User: The target is bacterial phosphopantetheine adenylyltransferase.

Target sequence: MRIAIYPGTFDPVTNGHLDILKRATEFFDEVIVAVAVDSNKTTLFSLEERIQLLETAAEELSQVKIRGFEGLTVEFARQCGANAIIRGLRAMQDFEYEFQLALMNKKLAADIETIFLMTQSEFSFISSSSIKWAASLKGNISEFVPPHVERAIYKKYHPEIDD

Starting nanobody, numbered sequentially: EVQLVESGGGLVQPGGSLRLSCAASGFTFSKYYMYWVRQAPGKGLEWVSEISQTGGLTKYPQSVRGRFTISRDNAKNTLYLQMNSLRPEDTAVYYCAKEKYDYGRVSRNPDDLVRGQGTLVTVSS

Folding the sequences together gives this model.
Amino acid sequence: MRIAIYPGTFDPVTNGHLDILKRATEFFDEVIVAVAVDSNKTTLFSLEERIQLLETAAEELSQVKIRGFEGLTVEFARQCGANAIIRGLRAMQDFEYEFQLALMNKKLAADIETIFLMTQSEFSFISSSSIKWAASLKGNISEFVPPHVERAIYKKYHPEIDD
Amino acid sequence: EVQLVESGGGLVQPGGSLRLSCAASGFTFSKYYMYWVRQAPGKGLEWVSEISQTGGLTKYPQSVRGRFTISRDNAKNTLYLQMNSLRPEDTAVYYCAKEKYDYGRVSRNPDDLVRGQGTLVTVSS
């Protein structure tokens, strides 16, 4: 059974994340979305909210589990019986950081490989931060996130705007 | 102490329905994937259903898909299994089960789950 983890903050999940997740399920029997329990940065959504948004977004992907994790990504991968870590690569701004992170993880656990999936071009501008920034200014974000995620983002920034 | 108390089992005719319940206590129910597993006479434990922390992801083996529905009510700390179109081969002791480990670790073997005492379901004409 081939198992991979897909780690991240997912604050919130985006169509770019879901593109990567969907493609990963073509190559692995199970993909565990590993949601960081504690981040060094303030998140818009709580851990429970981020997990719920992911669960709804991934409901059609039968190979997916969603777990919170703490500590080293490679230790979590080992605990899950996974030997692959999936990372998405957007355009150039991610490349050096992700490559250095993969080298560090390989040094920490030689039996855990990092596999990069390139974000498709229509998602190359999608980051959670960019989407949150646009929504805070009442920008239209409907193309970048699932509808339930769009509603959740807008509710956080503009709670006076209901249906 | 983790406690899982199943109820709702009984004798039912083929084609009938039952709803099993599991009252959970001694842990933060909403933080864990929950499961139903069963053990037919003379058989090992078999996974029957899995549900994610908030109920958004459910999984079933082919043997029960379309007939059984797992659900949870996190406000009441209760797990459910709706069983429809029951067959004689569904006869088993049904166990409510929780992940054995906190955060991160995934149980893949039914024997690695924390189980209740079980409730007997008998399907016979």

Model: Every structure and binding effect described here is computed, not measured.

User: What does G56I do in the binder's CDR2?

Model: G56 makes a backbone hydrogen bond to target E55. The change is expected to help, and this variant becomes the template. I56 loses that bond but rests against target E55, T56 and E59, so the gain probably comes from covering helix surface that glycine cannot reach.

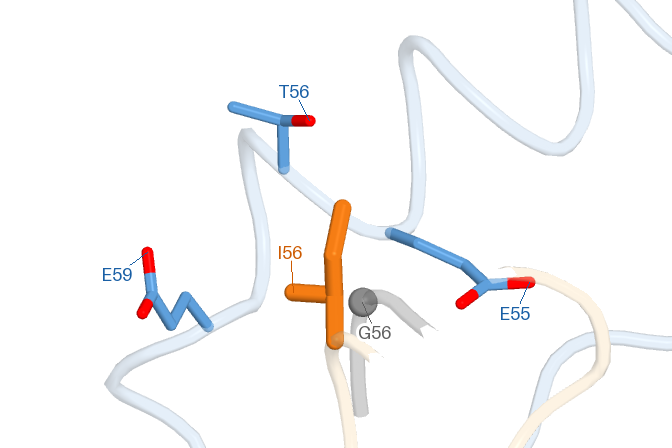
G56I beside target E55, T56 and E59, with the old side chain gray, the new one orange and target residues blue. Only one of the repeated predictions is pictured each time, with dashes for its possible hydrogen bonds; the text goes by what most predictions agree on, which may be fewer bonds.

User: How does I56L compare?

Model: I56 spans target E55, T56 and E59. Leucine ranks lower, so isoleucine stays. L56 keeps the first two contacts but misses E59, suggesting that the branching of the side chain matters here.

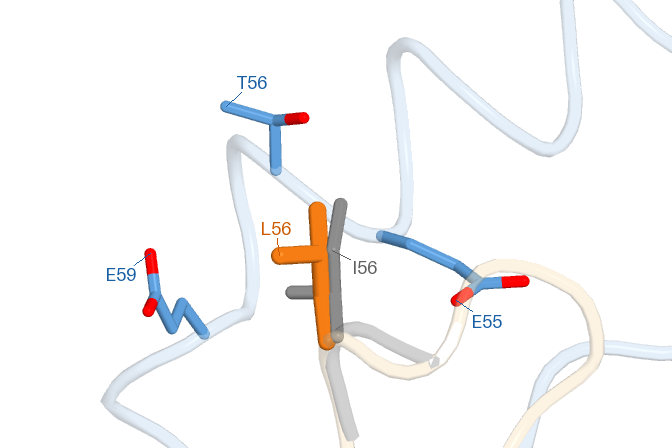
I56L with target E55, T56 and E59.

User: What about G55H/G104Y?

Model: G55 grazes target E55, while G104 in CDR3 brushes target G68, F69, F76 and Q79. The pair is a large predicted loss. No reliable binding pose emerges; crowding by either new ring is one possible cause.

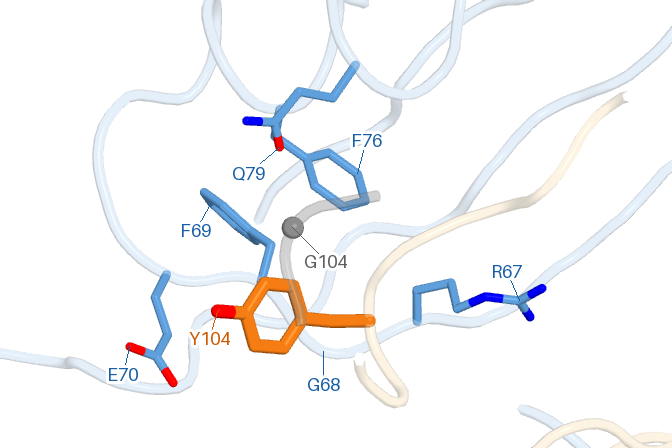
G104Y overlaid on the template's pose, near target R67 to E70, F76 and Q79.

User: And T54G/D102E?

Model: T54 touches target Q52 and E55, hydrogen bonding to E55 through both side chain and backbone; D102 has no steady partner. This variant ranks far higher and becomes the template. G54 keeps only the backbone bond, and E102 sits near the like-charged target E48. These contacts do not explain the gain, and neither change can be credited alone.

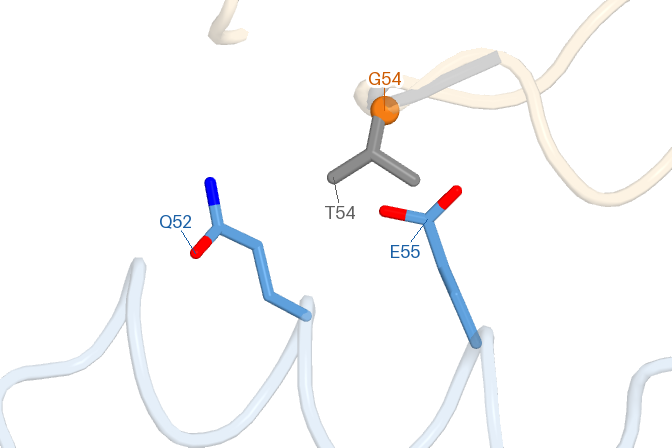
T54G beside target Q52 and E55.

User: What happens with G104F alone?

Model: G104 lightly contacts target G68, F76, Q79 and C80. Phenylalanine is computed to be strongly unfavorable. It settles against target V37 and G68, while binder Y103 loses its contact with V37. The new ring may be taking space that its neighbor needs.

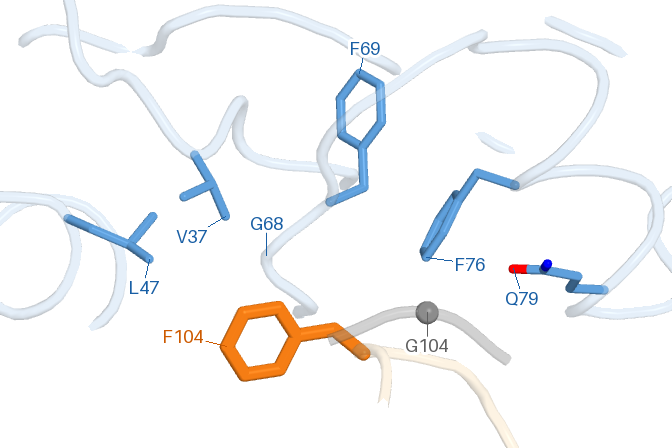
G104F among target V37, L47, G68, F69, F76 and Q79.

User: How does Y35R/E50N fare?

Model: Y35 has no consistent target contact, and E50 forms a salt bridge with target K65. The variant is far inferior by the score, with no dependable pose. Removing an acid and adding a base plausibly works against the positive charges of target K65 and R67.

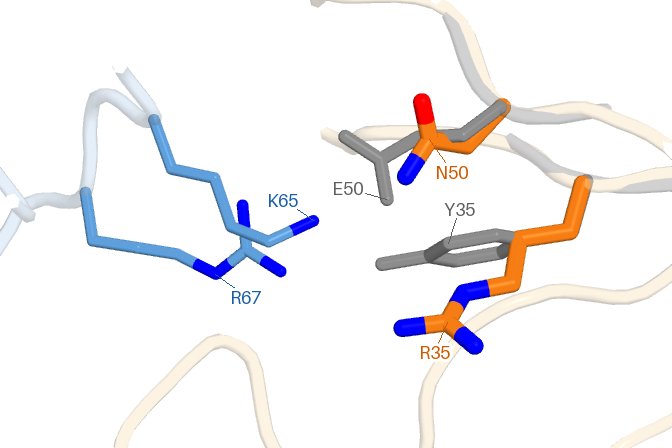
Y35R/E50N overlaid on the template's pose, with target K65 and R67.

User: What about Y33Q/E50D?

Model: Y33 in CDR1 lies against target K65 and R67 and hydrogen bonds to the backbone of target I66; E50 pairs with K65. These changes are expected to hurt badly, and the binder cannot be placed with confidence. Aspartate preserves the charge, so its shorter reach, the missing ring or both may be responsible.

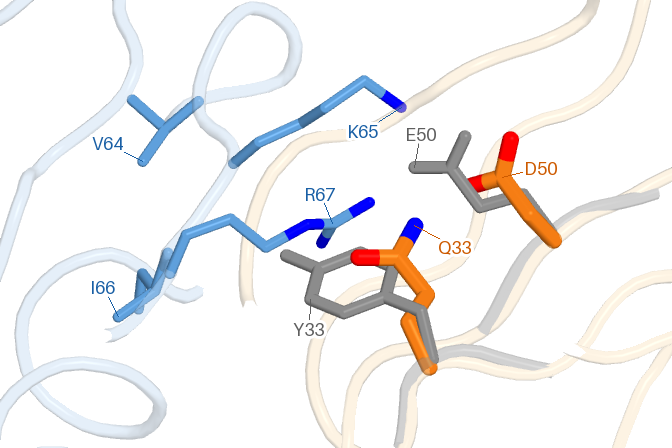
Y33Q/E50D overlaid on the template's pose, along target V64 to R67.

User: And Y33E/K59N?

Model: Y33 covers target K65 to R67, while binder K59 forms a salt bridge with target E30 and lies near target K65. The result is a large predicted loss. E33 forms salt bridges with both K65 and R67, and N59 has no steady contact. The new charge pairs apparently cannot replace what the two original residues supply.

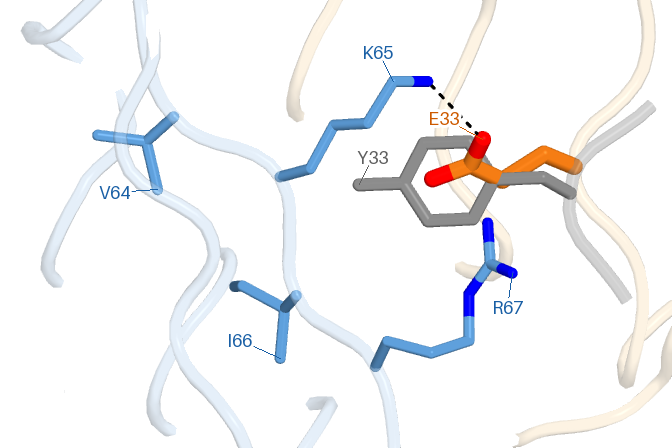
Y33E beside target V64, K65, I66 and R67.

User: What does Y33E/Q53R do?

Model: Y33 and Q53 both hydrogen bond to the backbone of target I66, with the tyrosine also touching the flanking residues. This variant ranks far lower. It has no trustworthy pose, perhaps because both links to that strand's backbone are disturbed together.

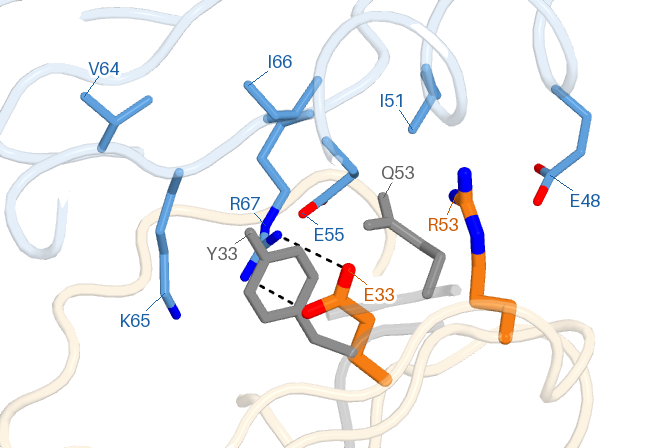
Y33E/Q53R with target E48, I51, E55 and V64 to R67.

User: How about R105P/S107P in CDR3?

Model: R105 leans on target Q79, and S107 has no regular partner. The pair is computed to be favorable and joins the template. P105 contacts target Q79 and C80, P107 grazes target R67, and binder V106 gains target I32, although binder K59 loses its salt bridge. Proline restricts the backbone, so one or both changes may hold the loop in a suitable shape.

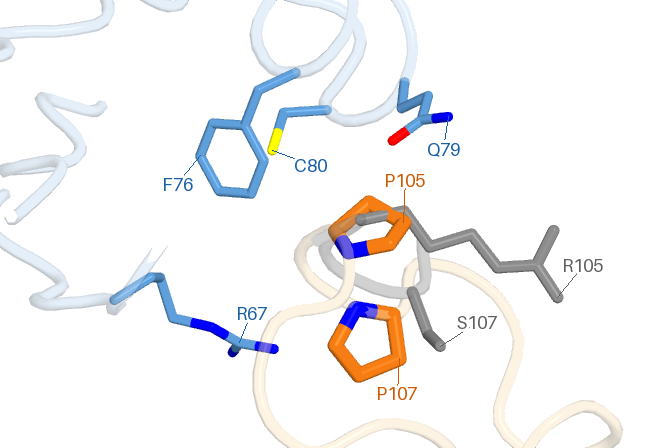
R105P/S107P near target R67, F76, Q79 and C80.

User: What follows from G104W/P105S?

Model: G104 now skims target R67 and F76, and P105 sits against target Q79 and C80. The variant is inferior by the score. W104 only brushes F76 and Q79, and S105 keeps Q79 but loses C80. Bulk that adds little contact, a looser loop or both could account for it.

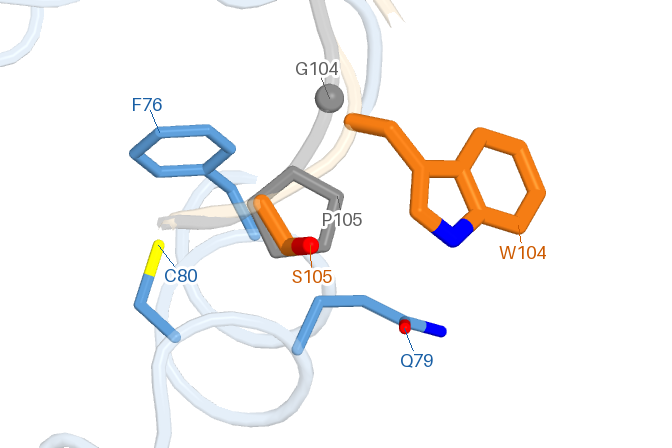
G104W/P105S with target F76, Q79 and C80.

User: And P107I?

Model: P107 makes only glancing contact with target R67. The variant ranks about level, so the template keeps proline. I107 has no steady target contact, suggesting that this position contributes little and does not require proline.

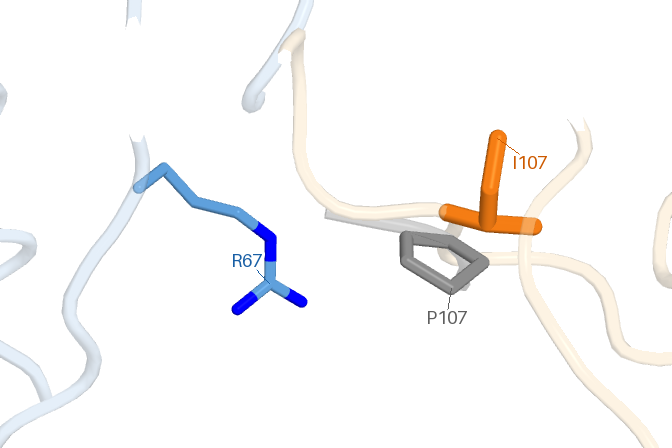
P107I beside target R67.

User: What about I56N/Y103T?

Model: I56 contacts target E55, T56 and E59, while Y103 spreads over target V37, L47, G68 and E70. The combination is expected to hurt. N56 hydrogen bonds to target Q52, E55 and E59, but T103 retains only V37 and G68, and binder K31 loses its salt bridge to target E48. The added hydrogen bonds seem not to repay the lost contacts.

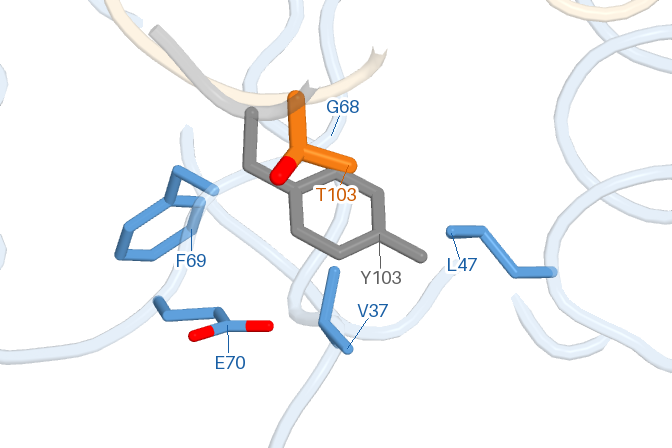
Y103T among target V37, L47, G68, F69 and E70.

User: How does L57V fare?

Model: L57 nestles against target E59, V64 and I66. Valine is a large predicted loss. It makes only faint contact with target E55, A58, E59 and V64 and no longer reaches I66. Though still hydrophobic, it is probably too short to fill this space between helix and strand.

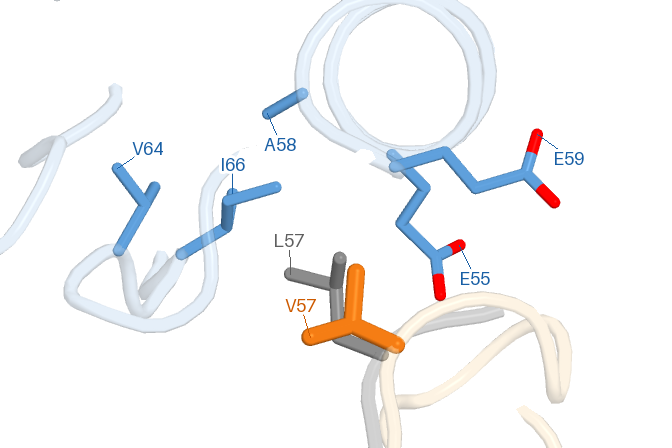
L57V with target E55, A58, E59, V64 and I66.

User: And L57R/G104I?

Model: L57 meets target E59, V64 and I66, and G104 grazes target R67 and F76. The variant ranks far lower and lacks a reliable pose. A charge in the partly hydrophobic site at 57 or a branched side chain at 104 could each be responsible.

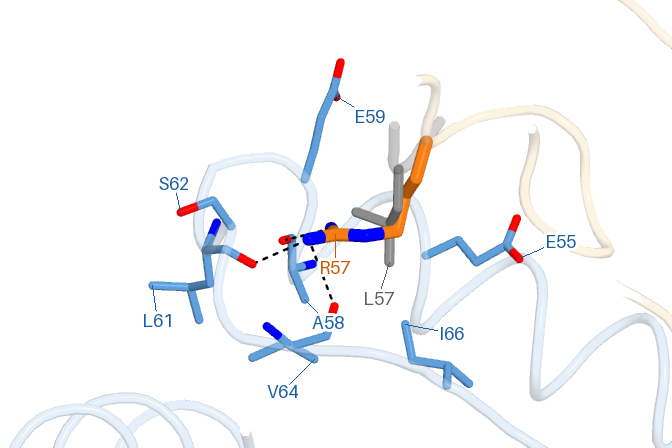
L57R near target E55, A58, E59, V64 and I66.

User: What does Y103F/R108N do?

Model: Y103 covers target V37, L47, G68 and E70. R108, near target K65, forms a salt bridge with target E30 and a hydrogen bond to the backbone of target C80. The pair is computed to be highly unfavorable. F103 keeps the same partners, whereas N108 merely brushes C80. That points toward the lost arginine, although a role for the tyrosine hydroxyl cannot be excluded.

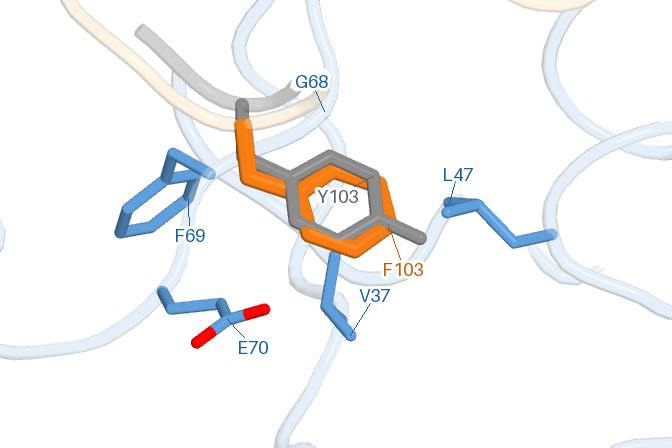
Y103F among target V37, L47, G68, F69 and E70.

User: What about Y33M by itself?

Model: Y33 rests on target K65 and R67 and bonds to the backbone of target I66. Methionine is far inferior by the score. It retains only R67, and binder Q53 also loses its bond to I66. A flexible hydrophobic chain seems a poor substitute for a flat ring bearing a hydroxyl.

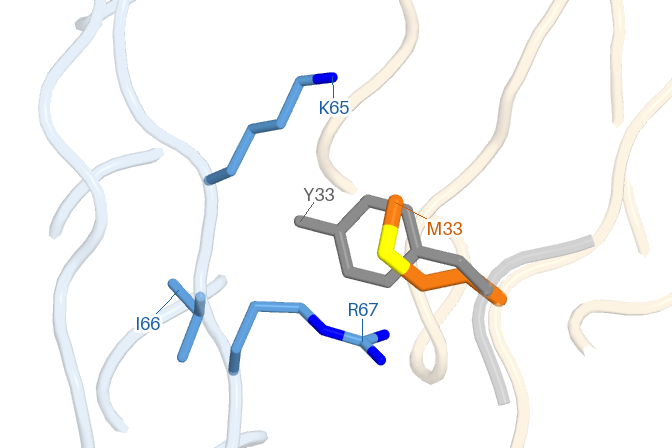
Y33M beside target K65, I66 and R67.

User: And Y33S?

Model: The template's Y33 again engages target K65, I66 and R67. Serine is expected to hurt greatly. It hydrogen bonds to R67, but the ring's contacts vanish, binder Q53 loses its bond to I66, and binder K31 loses target E48. Tyrosine may therefore help position neighboring residues too.

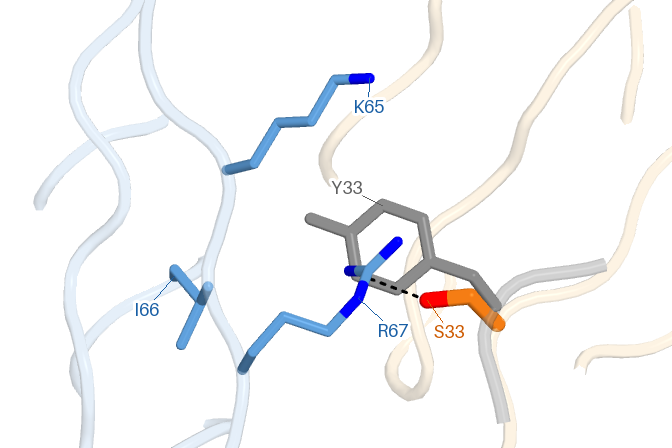
Y33S beside target K65, I66 and R67.

User: Which design ranks highest overall, and what does this target want from a binder?

Model: The best carries T54G/G56I/D102E/R105P/S107P. It ranks far above the start, and its interface is predicted with confidence.

Final sequence: EVQLVESGGGLVQPGGSLRLSCAASGFTFSKYYMYWVRQAPGKGLEWVSEISQGGILTKYPQSVRGRFTISRDNAKNTLYLQMNSLRPEDTAVYYCAKEKYEYGPVPRNPDDLVRGQGTLVTVSS

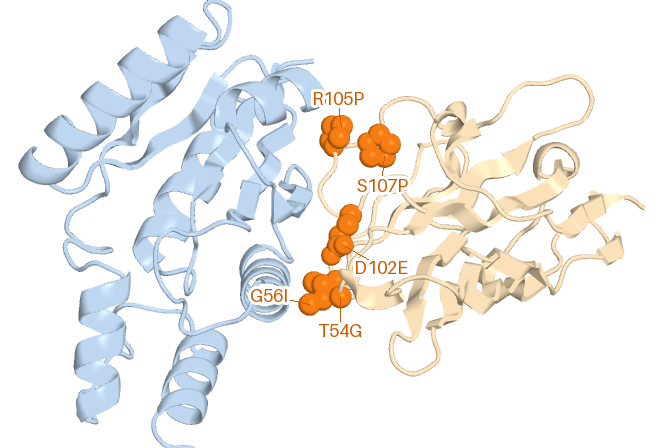
The whole final complex, with the target pale blue, the binder pale orange and side chains that differ from the start as orange spheres.

The predictions favor a binder built around the target strand from V64 to G68. Binder position 33 wants tyrosine, whose ring lies against target K65 and R67 while its hydroxyl can reach the I66 backbone. Binder Q53 also bonds to that backbone, and binder E50 and E99 pair with K65 and R67, respectively. Basic residues serve the acidic flanks, with binder K31 at target E48 and binder R108 at target E30, although no variant isolates these charge pairs.

Along the target helix bearing E55, the predictions favor closely fitted hydrophobic side chains: isoleucine at binder 56 and leucine at 57. Binder G54 and E102 are supported only as a pair. In CDR3, the favored arrangement has an aromatic ring at 103, glycine at 104 and proline at 105, the last introduced alongside a change at 107, where proline and isoleucine rank alike.

The predictions argue against replacing Y33, shortening L57, adding bulk at 104 or trading broad side-chain contact for polar bonds. Extra salt bridges or hydrogen bonds in a model do not by themselves mean better predicted binding.